# Design review: a minibinder against a Gemmatimonadota phosphatase

The surface covered by the binder consisted mostly of loops, with an exposed proline to pack against and a polar site where a serine, an asparagine and an arginine lay close together. It belonged to the DSP-PTPase phosphatase fused to NAD+ kinase domain-containing protein of a Gemmatimonadota bacterium.

Target sequence: MSLLESIQGATNAALPLPWLATAGQPSAEMFTAAKASGVTAVIDLRDPMEPRSFDEAATLAELGIEYVNIPVNSGALSTELLERILAAVRAHADTPTILHCASANRVGGALIPYFIIDKGMDEQAAIDAAMAVGLRSAELMEWGLAYARAHG

Starting binder, 86 residues: MPRRARVRRKDEAYYEIELDGSDEEITLIVSPDGTITVRSPYGTVPAPPQPGLTLDESIKKFVRWFLWDVGLIDDPDDVEVEIVDD

Predicted starting complex, target first:
């Protein structure tokens, strides 16, 4: 079972890089399949105050998958937050990893600077890739683009 | 000025969401166990029952959050949600 197949069915499931699957909220059952497919890390951008249907940290701990929660919410789109997300993505590069939020919108925005700075995409290509991941918000798009322009 | 979202109750389990300034087709389904599921062109998101809230309170809270999560509003506090009977 491939990395993408293990989370197929989660909202906006995608594979923007061979080692990085992105999506909205996966089910606990999908995390079991992801472990079997070799996933070693999950980066969760949800805020603790969001609706939760199961204890993801406990589920992943039981499976032996590293869980990293870097909350993104409407009031806190800072440079420092984006640097934390980028550091986490870079730390897991080339190892099977899932990056998710509720519907992949926040994931898409956060990946723009990774696509530009780390992968060398031009801005339009990075925007297209982020939208394919699930980006919809102008605010999240500007957050990612502004960072890339200032640091790229 | 806050945008308005009308959550039109079509029956006990089925609602249509109308956000001012948007033509997006958004629907909400309430399951027998109280789970609220919102469907849209941007994705489908469920929320479990919220202890201590009425169904109407849960719908309003979840709709506000959903609209932000999928990028239709910039802040959950920027929308006023009203449930109306059809």
């Amino acid at each position: 079972m491939s990395l993408l197949e293990s989370i197929q069915g989660a909202t906006n499931a995608a594979l923007p890089l061979p080692w990085l699957a992105t999506a909205g909220q996966p089910s606990a059952e999908m995390f079991t399949a992801a472990k079997a497919s070799g996933v070693t890390a999950v980066i969760d951008l949800r805020d603790p105050m969001e609706p939760r249907s199961f204890d993801e940290a406990a589920t992943l701990a039981e499976l032996g998958i590293e869980y990293v929660n870097i909350p993104v919410n409407s009031g806190a789109l800072s440079t420092e937050l984006l640097e934390r997300i980028l550091a986490a993505v870079r730390a897991h590069a080339d190892t099977p990893t899932i990056l998710h939020c509720a519907s992949a919108n926040r994931v898409g925005g956060a990946l723009i600077p990774y696509f530009i700075i780390d992968k060398g995409m031009d801005e339009q290509a990075a925007i297209d890739a982020a939208m394919a991941v699930g980006l919809r918000s102008a605010e999240l798009m500007e957050w990612g683009l502004a960072y890339a322009r200032a640091h790229g | 000025m806050p945008r308005r979202a009308r959550v039109r109750r079509k029956d006990e389990a089925y609602y249509e969401i109308e956000l001012d300034g948007s033509d997006e087709e958004i629907t909400l389904i309430v399951s027998p166990d109280g789970t609220i599921t919102v469907r849209s062109p941007y994705g489908t998101v469920p929320a479990p029952p919220q202890p201590g809230l009425t169904l109407d309170e849960s719908i309003k809270k979840f709709v506000r959050w959903f609209l932000w999560d999928v990028g239709l509003i910039d802040d959950p506090d920027d929308v006023e949600v009203e449930i109306v009977d059809d």

Nothing was tested at the bench; all structures and binding outcomes were computed. Each step changed the running best, and residues are the binder's unless assigned to the target.

## The target's Pro51 loop

Step 1 changed methionine 1 to serine, threonine 44 to valine, proline 48 to asparagine and phenylalanine 62 to isoleucine. Computed binding went up sharply, and this became the running best. Where Pro48 had rested against target Arg52, Asn48 hydrogen-bonded to the backbones of target Arg52 and Ser53. Unlike proline, asparagine has a backbone NH to donate, which may have helped, though no change was isolated. Ile62 still covered target Pro51, Val44 kept a backbone bond to target Thr11, and Ser1 made no lasting contact.

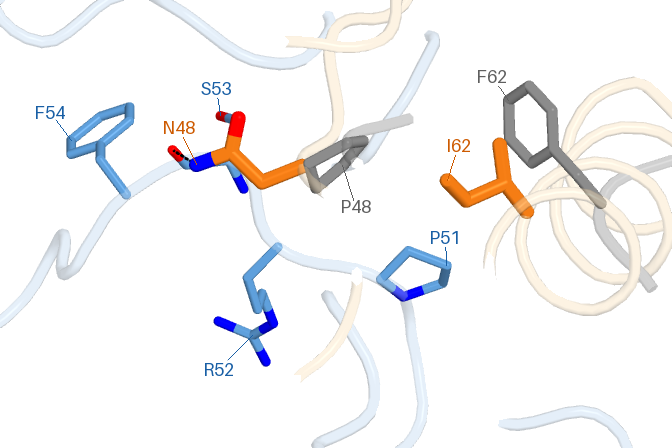
Proline 48 to asparagine and phenylalanine 62 to isoleucine (old gray, new orange), with target Pro51 through Phe54 in blue. These views use one predicted model apiece and draw its polar contacts as dashes; only those that persist from model to model count as bonds in the text.

## The binder helix and target Arg106

Step 2 changed tryptophan 65 to valine, aspartate 69 to leucine and proline 76 to arginine. The variant was predicted to bind far worse and had no reliable placement. In the running best's helix, Trp65 lay across target Asp47, Met49, Glu50 and Pro51, while Asp69 hydrogen-bonded to target Ser103 and Asn105 and formed a salt bridge with target Arg106. Losing either the broad ring or the charge could explain the result.

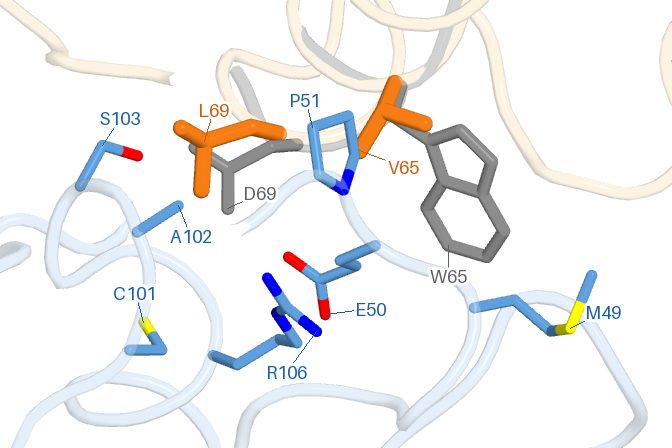
Aspartate 69 to leucine and tryptophan 65 to valine, overlaid on the earlier pose by target Pro51 and Arg106.

Step 3 took tyrosine 42 to lysine, glycine 43 to glutamate, isoleucine 62 to alanine and aspartate 69 to histidine. It underperformed badly in silico, leaving its position uncertain. Histidine probably could not replace the charge facing target Arg106, but the side chains touching target Arg136 and Pro51 had also changed.

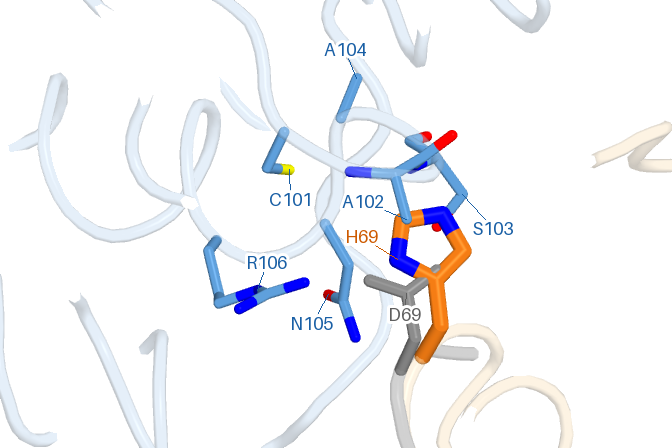
Aspartate 69 to histidine, overlaid on the earlier pose by target Ser103 and Arg106.

Step 4 changed valine 44 to glycine, glutamine 50 to glycine and aspartate 69 to arginine. Computed binding fell steeply, and no dependable complex emerged. Arg69 would likely repel target Arg106, while Gly50 lacked the side chain that had met target Pro51.

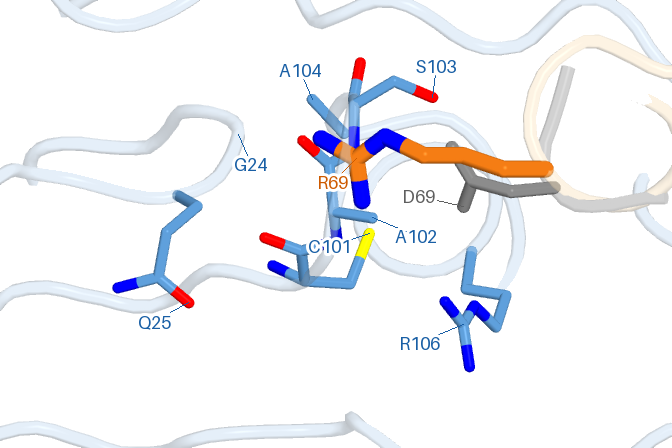
Aspartate 69 to arginine, overlaid on the earlier pose by target Gln25 and Arg106.

Step 5 turned glycine 43, valine 44 and aspartate 69 each to glutamine. It was far inferior by the score and could not be placed with confidence. Glutamine can hydrogen-bond but is neutral and longer than aspartate, suggesting that polarity alone was insufficient beside target Ser103 and Arg106.

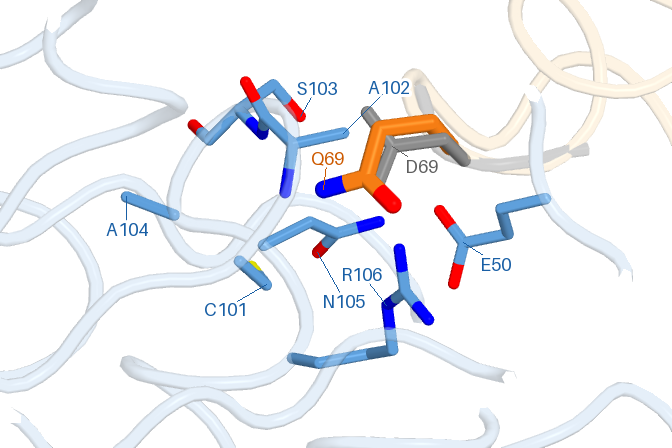
Aspartate 69 to glutamine, overlaid on the earlier pose by target Ser103, Asn105 and Arg106.

## The binder's loops and fifth strand

Step 6 changed lysine 61 to leucine, valine 70 to glutamate, aspartate 75 to threonine and proline 76 to glutamate. The set was expected to hurt binding. Glu70 gained a salt bridge to target Arg136, and Thr75 bonded to target Ser74 and Glu139. However, Leu61 lost the hydrogen bond to the backbone of target Met49, and Tyr42 lost those to target Asn12 and Arg136. The new polar contacts apparently did not repay the losses.

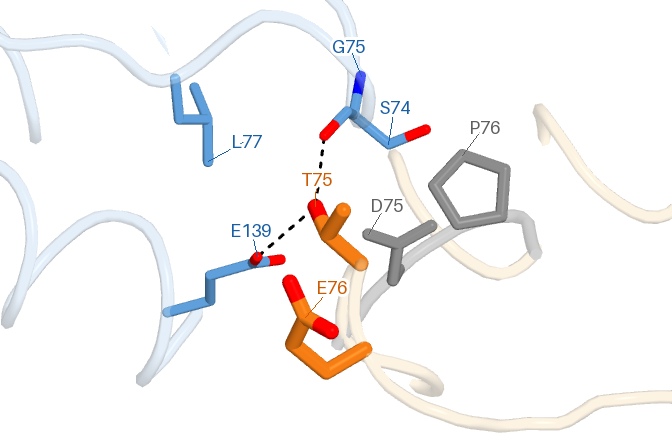
Aspartate 75 to threonine and proline 76 to glutamate by target Ser74 and Glu139, with the old binder overlaid on the new pose.

Step 7 took proline 46, alanine 47 and aspartate 74 each to leucine, and asparagine 48 to aspartate. Predicted binding was much worse, with no trustworthy pose. Residues 46 to 48 had followed target Pro51 through Ser53, and extra bulk or charge may have spoiled that fit.

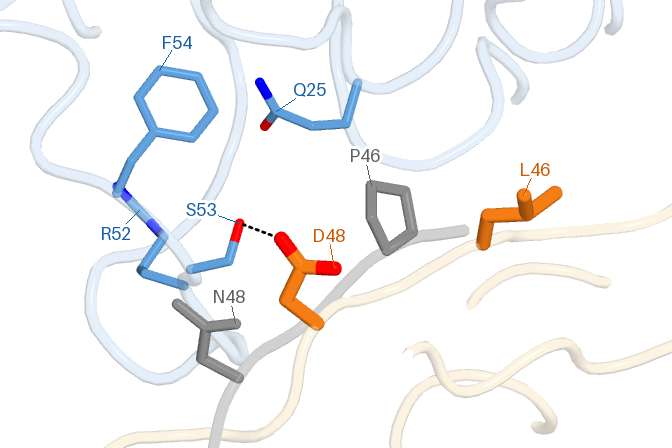
Asparagine 48 to aspartate and proline 46 to leucine near target Gln25, Arg52 and Ser53.

Step 8 changed tyrosine 42 to methionine, valine 44 to alanine and proline 46 to alanine. Computed binding was essentially unchanged, so the running best stayed. Met42 lay against target Arg136 without tyrosine's hydrogen bonds, Ala44 kept the backbone bond to target Thr11, and Ala46 no longer reached target Gln25. The lost contacts seemed dispensable.

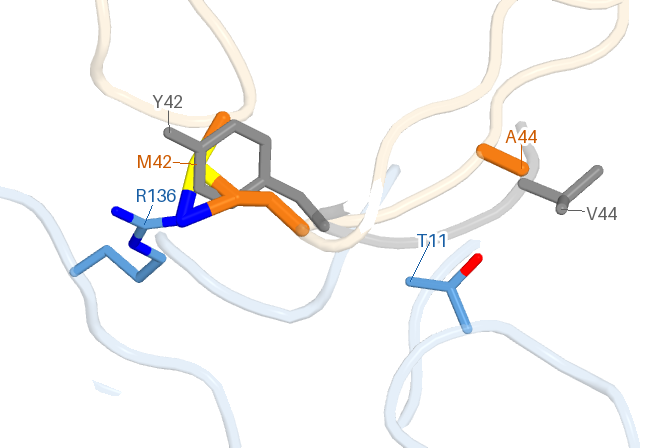
Tyrosine 42 to methionine and valine 44 to alanine beside target Thr11 and Arg136.

Step 9 changed valine 45 to methionine, asparagine 48 to glutamate and aspartate 74 to lysine. It underperformed in silico. Met45 extended its packing from target Ala102 to Ser103, and Lys74 removed a like-charge pairing with target Glu139. Glu48, though, lost the hydrogen bonds to target Arg52 and Ser53, which may have outweighed those gains.

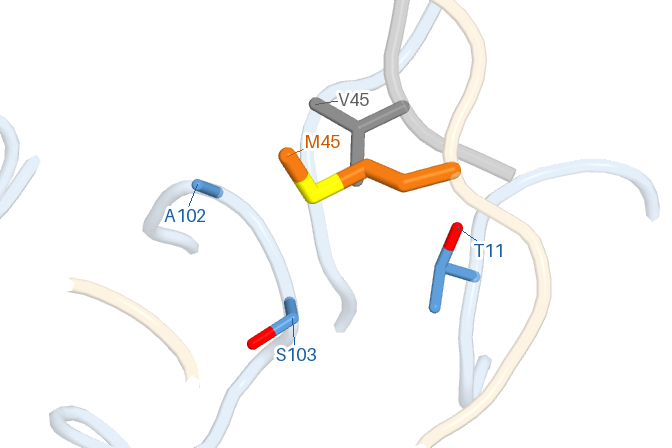
Valine 45 to methionine beside target Thr11, Ala102 and Ser103.

Step 10 took valine 44 to tyrosine, isoleucine 62 to methionine, tryptophan 65 to histidine and aspartate 74 to glutamine. By the score it was far inferior, and its binding mode was unresolved. Asp69 remained, so it evidently could not suffice alone. The smaller His65 probably covered less of the target's Pro51 loop.

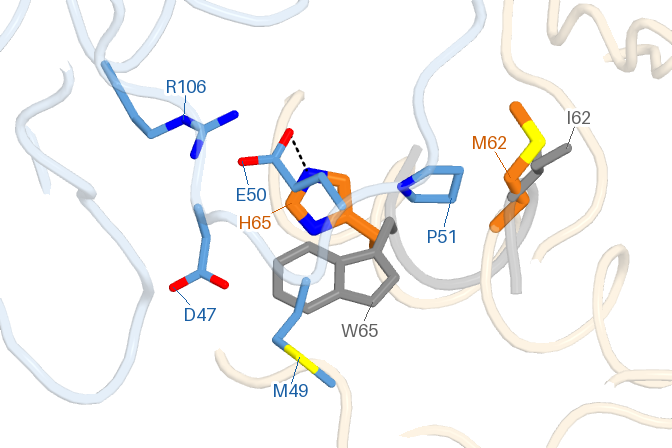
Tryptophan 65 to histidine and isoleucine 62 to methionine near target Met49, Glu50 and Pro51.

Step 11 changed threonine 35 to isoleucine, valine 45 to tyrosine and aspartate 75 to serine. It outperformed the running best by a wide margin in silico and replaced it. Val45 had packed only against target Ala102. Tyr45 also reached target Gln25 and Pro51, and hydrogen-bonded to target Arg46 and the Pro51 backbone. A ring tipped with a hydroxyl suits such a partly polar site and was the likeliest cause, since Ile35 had no stable contact and Ser75 only grazed target Ser74.

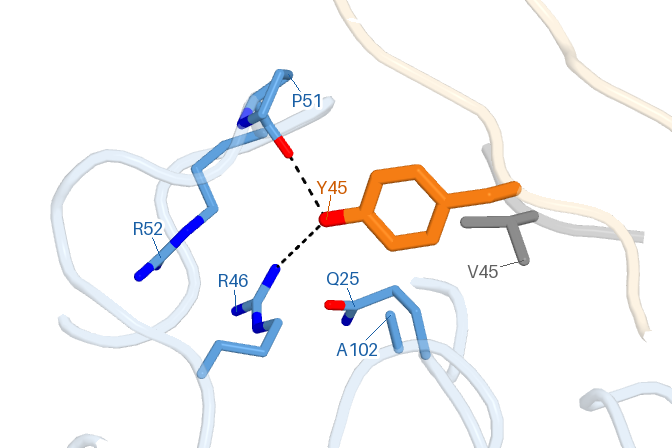
Valine 45 to tyrosine among target Gln25, Arg46, Pro51 and Ala102.

Step 12 changed proline 46 to threonine, asparagine 48 to glutamate and glycine 71 to glutamine. Computed binding went down heavily. Gln71 gained a hydrogen bond to target Ser137, but Glu48 lost the one to target Ser53. Tyr45 also lost its hydrogen bonds and its contact with target Gln25, perhaps because the strand shifted.

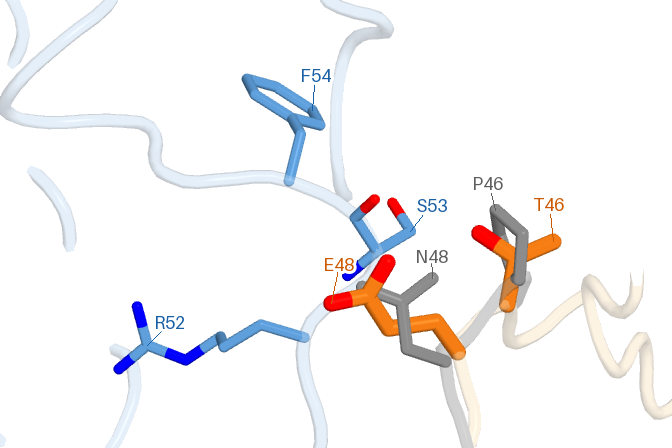
Asparagine 48 to glutamate and proline 46 to threonine beside target Arg52 through Phe54.

## The binder's helix and sheet

Step 13 took proline 46 to valine, isoleucine 62 to asparagine and aspartate 69 to serine. The design was predicted to bind far worse and found no convincing pose. Serine could not form the salt bridge to target Arg106, and polar Asn62 was presumably a poorer partner for target Pro51.

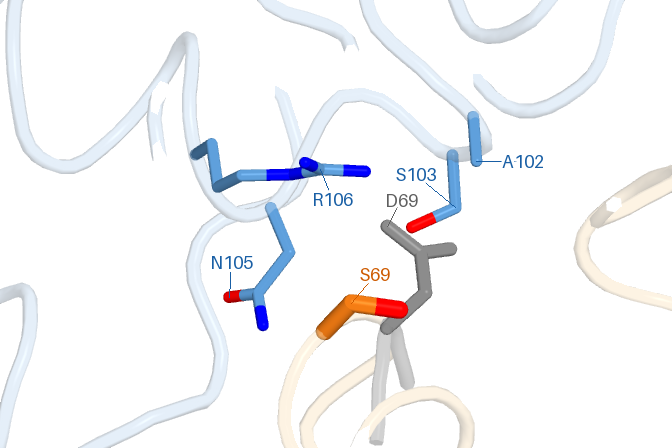
Aspartate 69 to serine near target Ser103, Asn105 and Arg106.

Step 14 changed glycine 43 to histidine, glutamine 50 to phenylalanine, tryptophan 65 to tyrosine and serine 75 to tyrosine. Together they were expected to hurt greatly. His43, Phe50 and Tyr75 added packing, but Tyr65 fell short of target Asp47 and Met49, and Tyr45 again lost its hydrogen bonds and its contact with target Gln25. More aromatic surface apparently did not compensate.

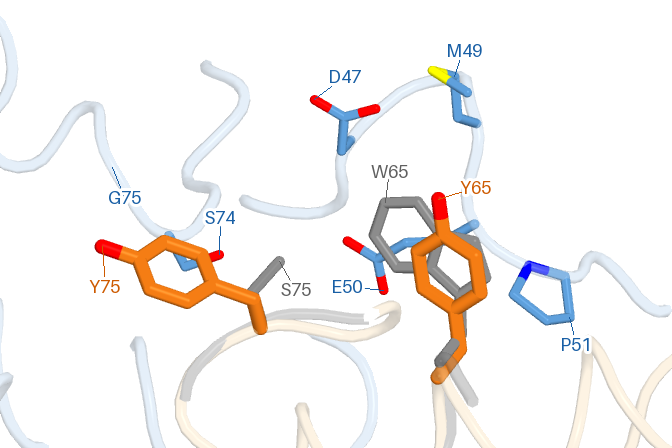
Tryptophan 65 to tyrosine and serine 75 to tyrosine near target Glu50, Pro51 and Ser74.

Step 15 changed valine 44 to methionine, proline 46 to asparagine, alanine 47 to leucine and valine 70 to alanine. It underperformed severely in silico. Asn46 bonded to target Ser53 and Leu47 reached target Arg52, but positions 44 and 70 lost their backbone bonds to target Thr11 and Arg136, respectively. The same Tyr45 contacts disappeared, suggesting a poorly seated strand.

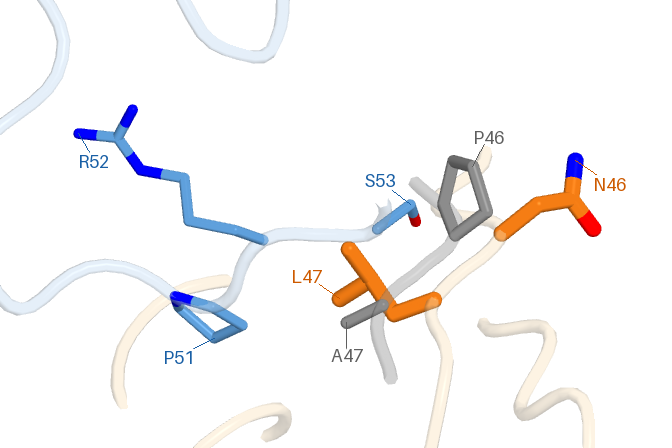
Alanine 47 to leucine and proline 46 to asparagine along target Pro51 through Ser53.

Step 16 took serine 31 to alanine, arginine 39 to glutamate and valine 81 to alanine. Computed binding dropped a long way. None of these strand positions held a target contact before or after, so direct contacts did not explain it. Tyr45 nevertheless lost the same interactions and Asp69 came close to the like-charged target Glu50, possibly through an indirect effect on fold or charge.

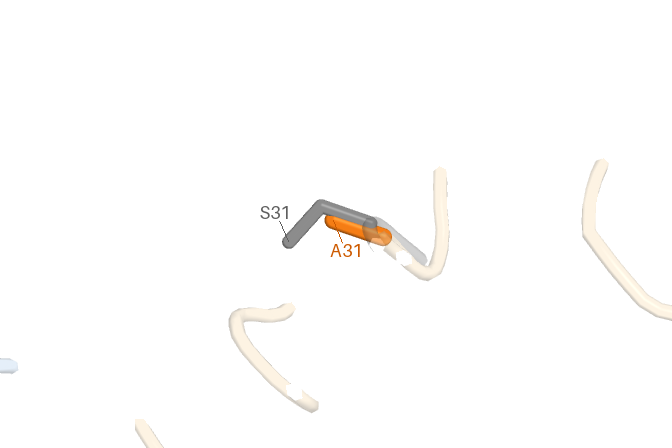
Serine 31 to alanine, with no target residue near enough to draw.

## The interface as a whole

The best design came from step 11, carried the changes of step 1 as well, and was predicted to bind far better than the start.

Final binder: SPRRARVRRKDEAYYEIELDGSDEEITLIVSPDGIITVRSPYGVYPANPQPGLTLDESIKKIVRWFLWDVGLIDSPDDVEVEIVDD

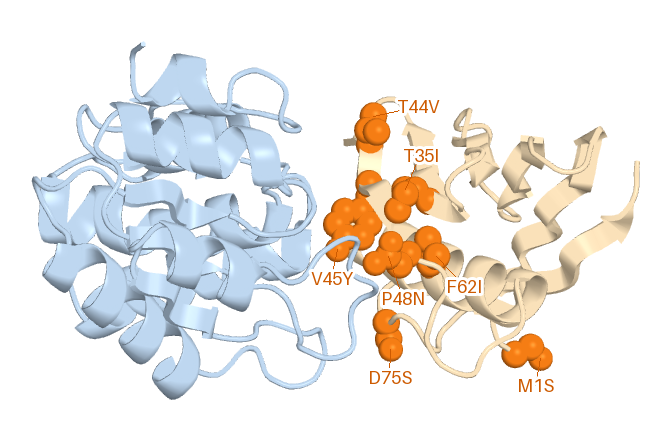
The final complex, with the target pale blue, the binder pale orange and side chains that differ from the start as orange spheres.

The predictions favored a short acid at position 69, facing target Ser103, Asn105 and Arg106. Every variant that replaced Asp69 fared far worse, although each carried other changes. Around the target's Pro51 loop they favored a broad tryptophan at 65, a hydrophobic residue such as isoleucine at 62, a neutral hydrogen-bonding asparagine at 48, and a tyrosine at 45 reaching target Arg46. Methionine at 42 and alanines at 44 and 46 were tolerated, at least before Tyr45 was present.

The predictions disfavored designs with an acid at 48, a smaller side chain at 65, or new peripheral contacts gained at the expense of existing ones. They also favored keeping the hydrogen bonds of Tyr45 intact, which calls for care even with changes away from the interface.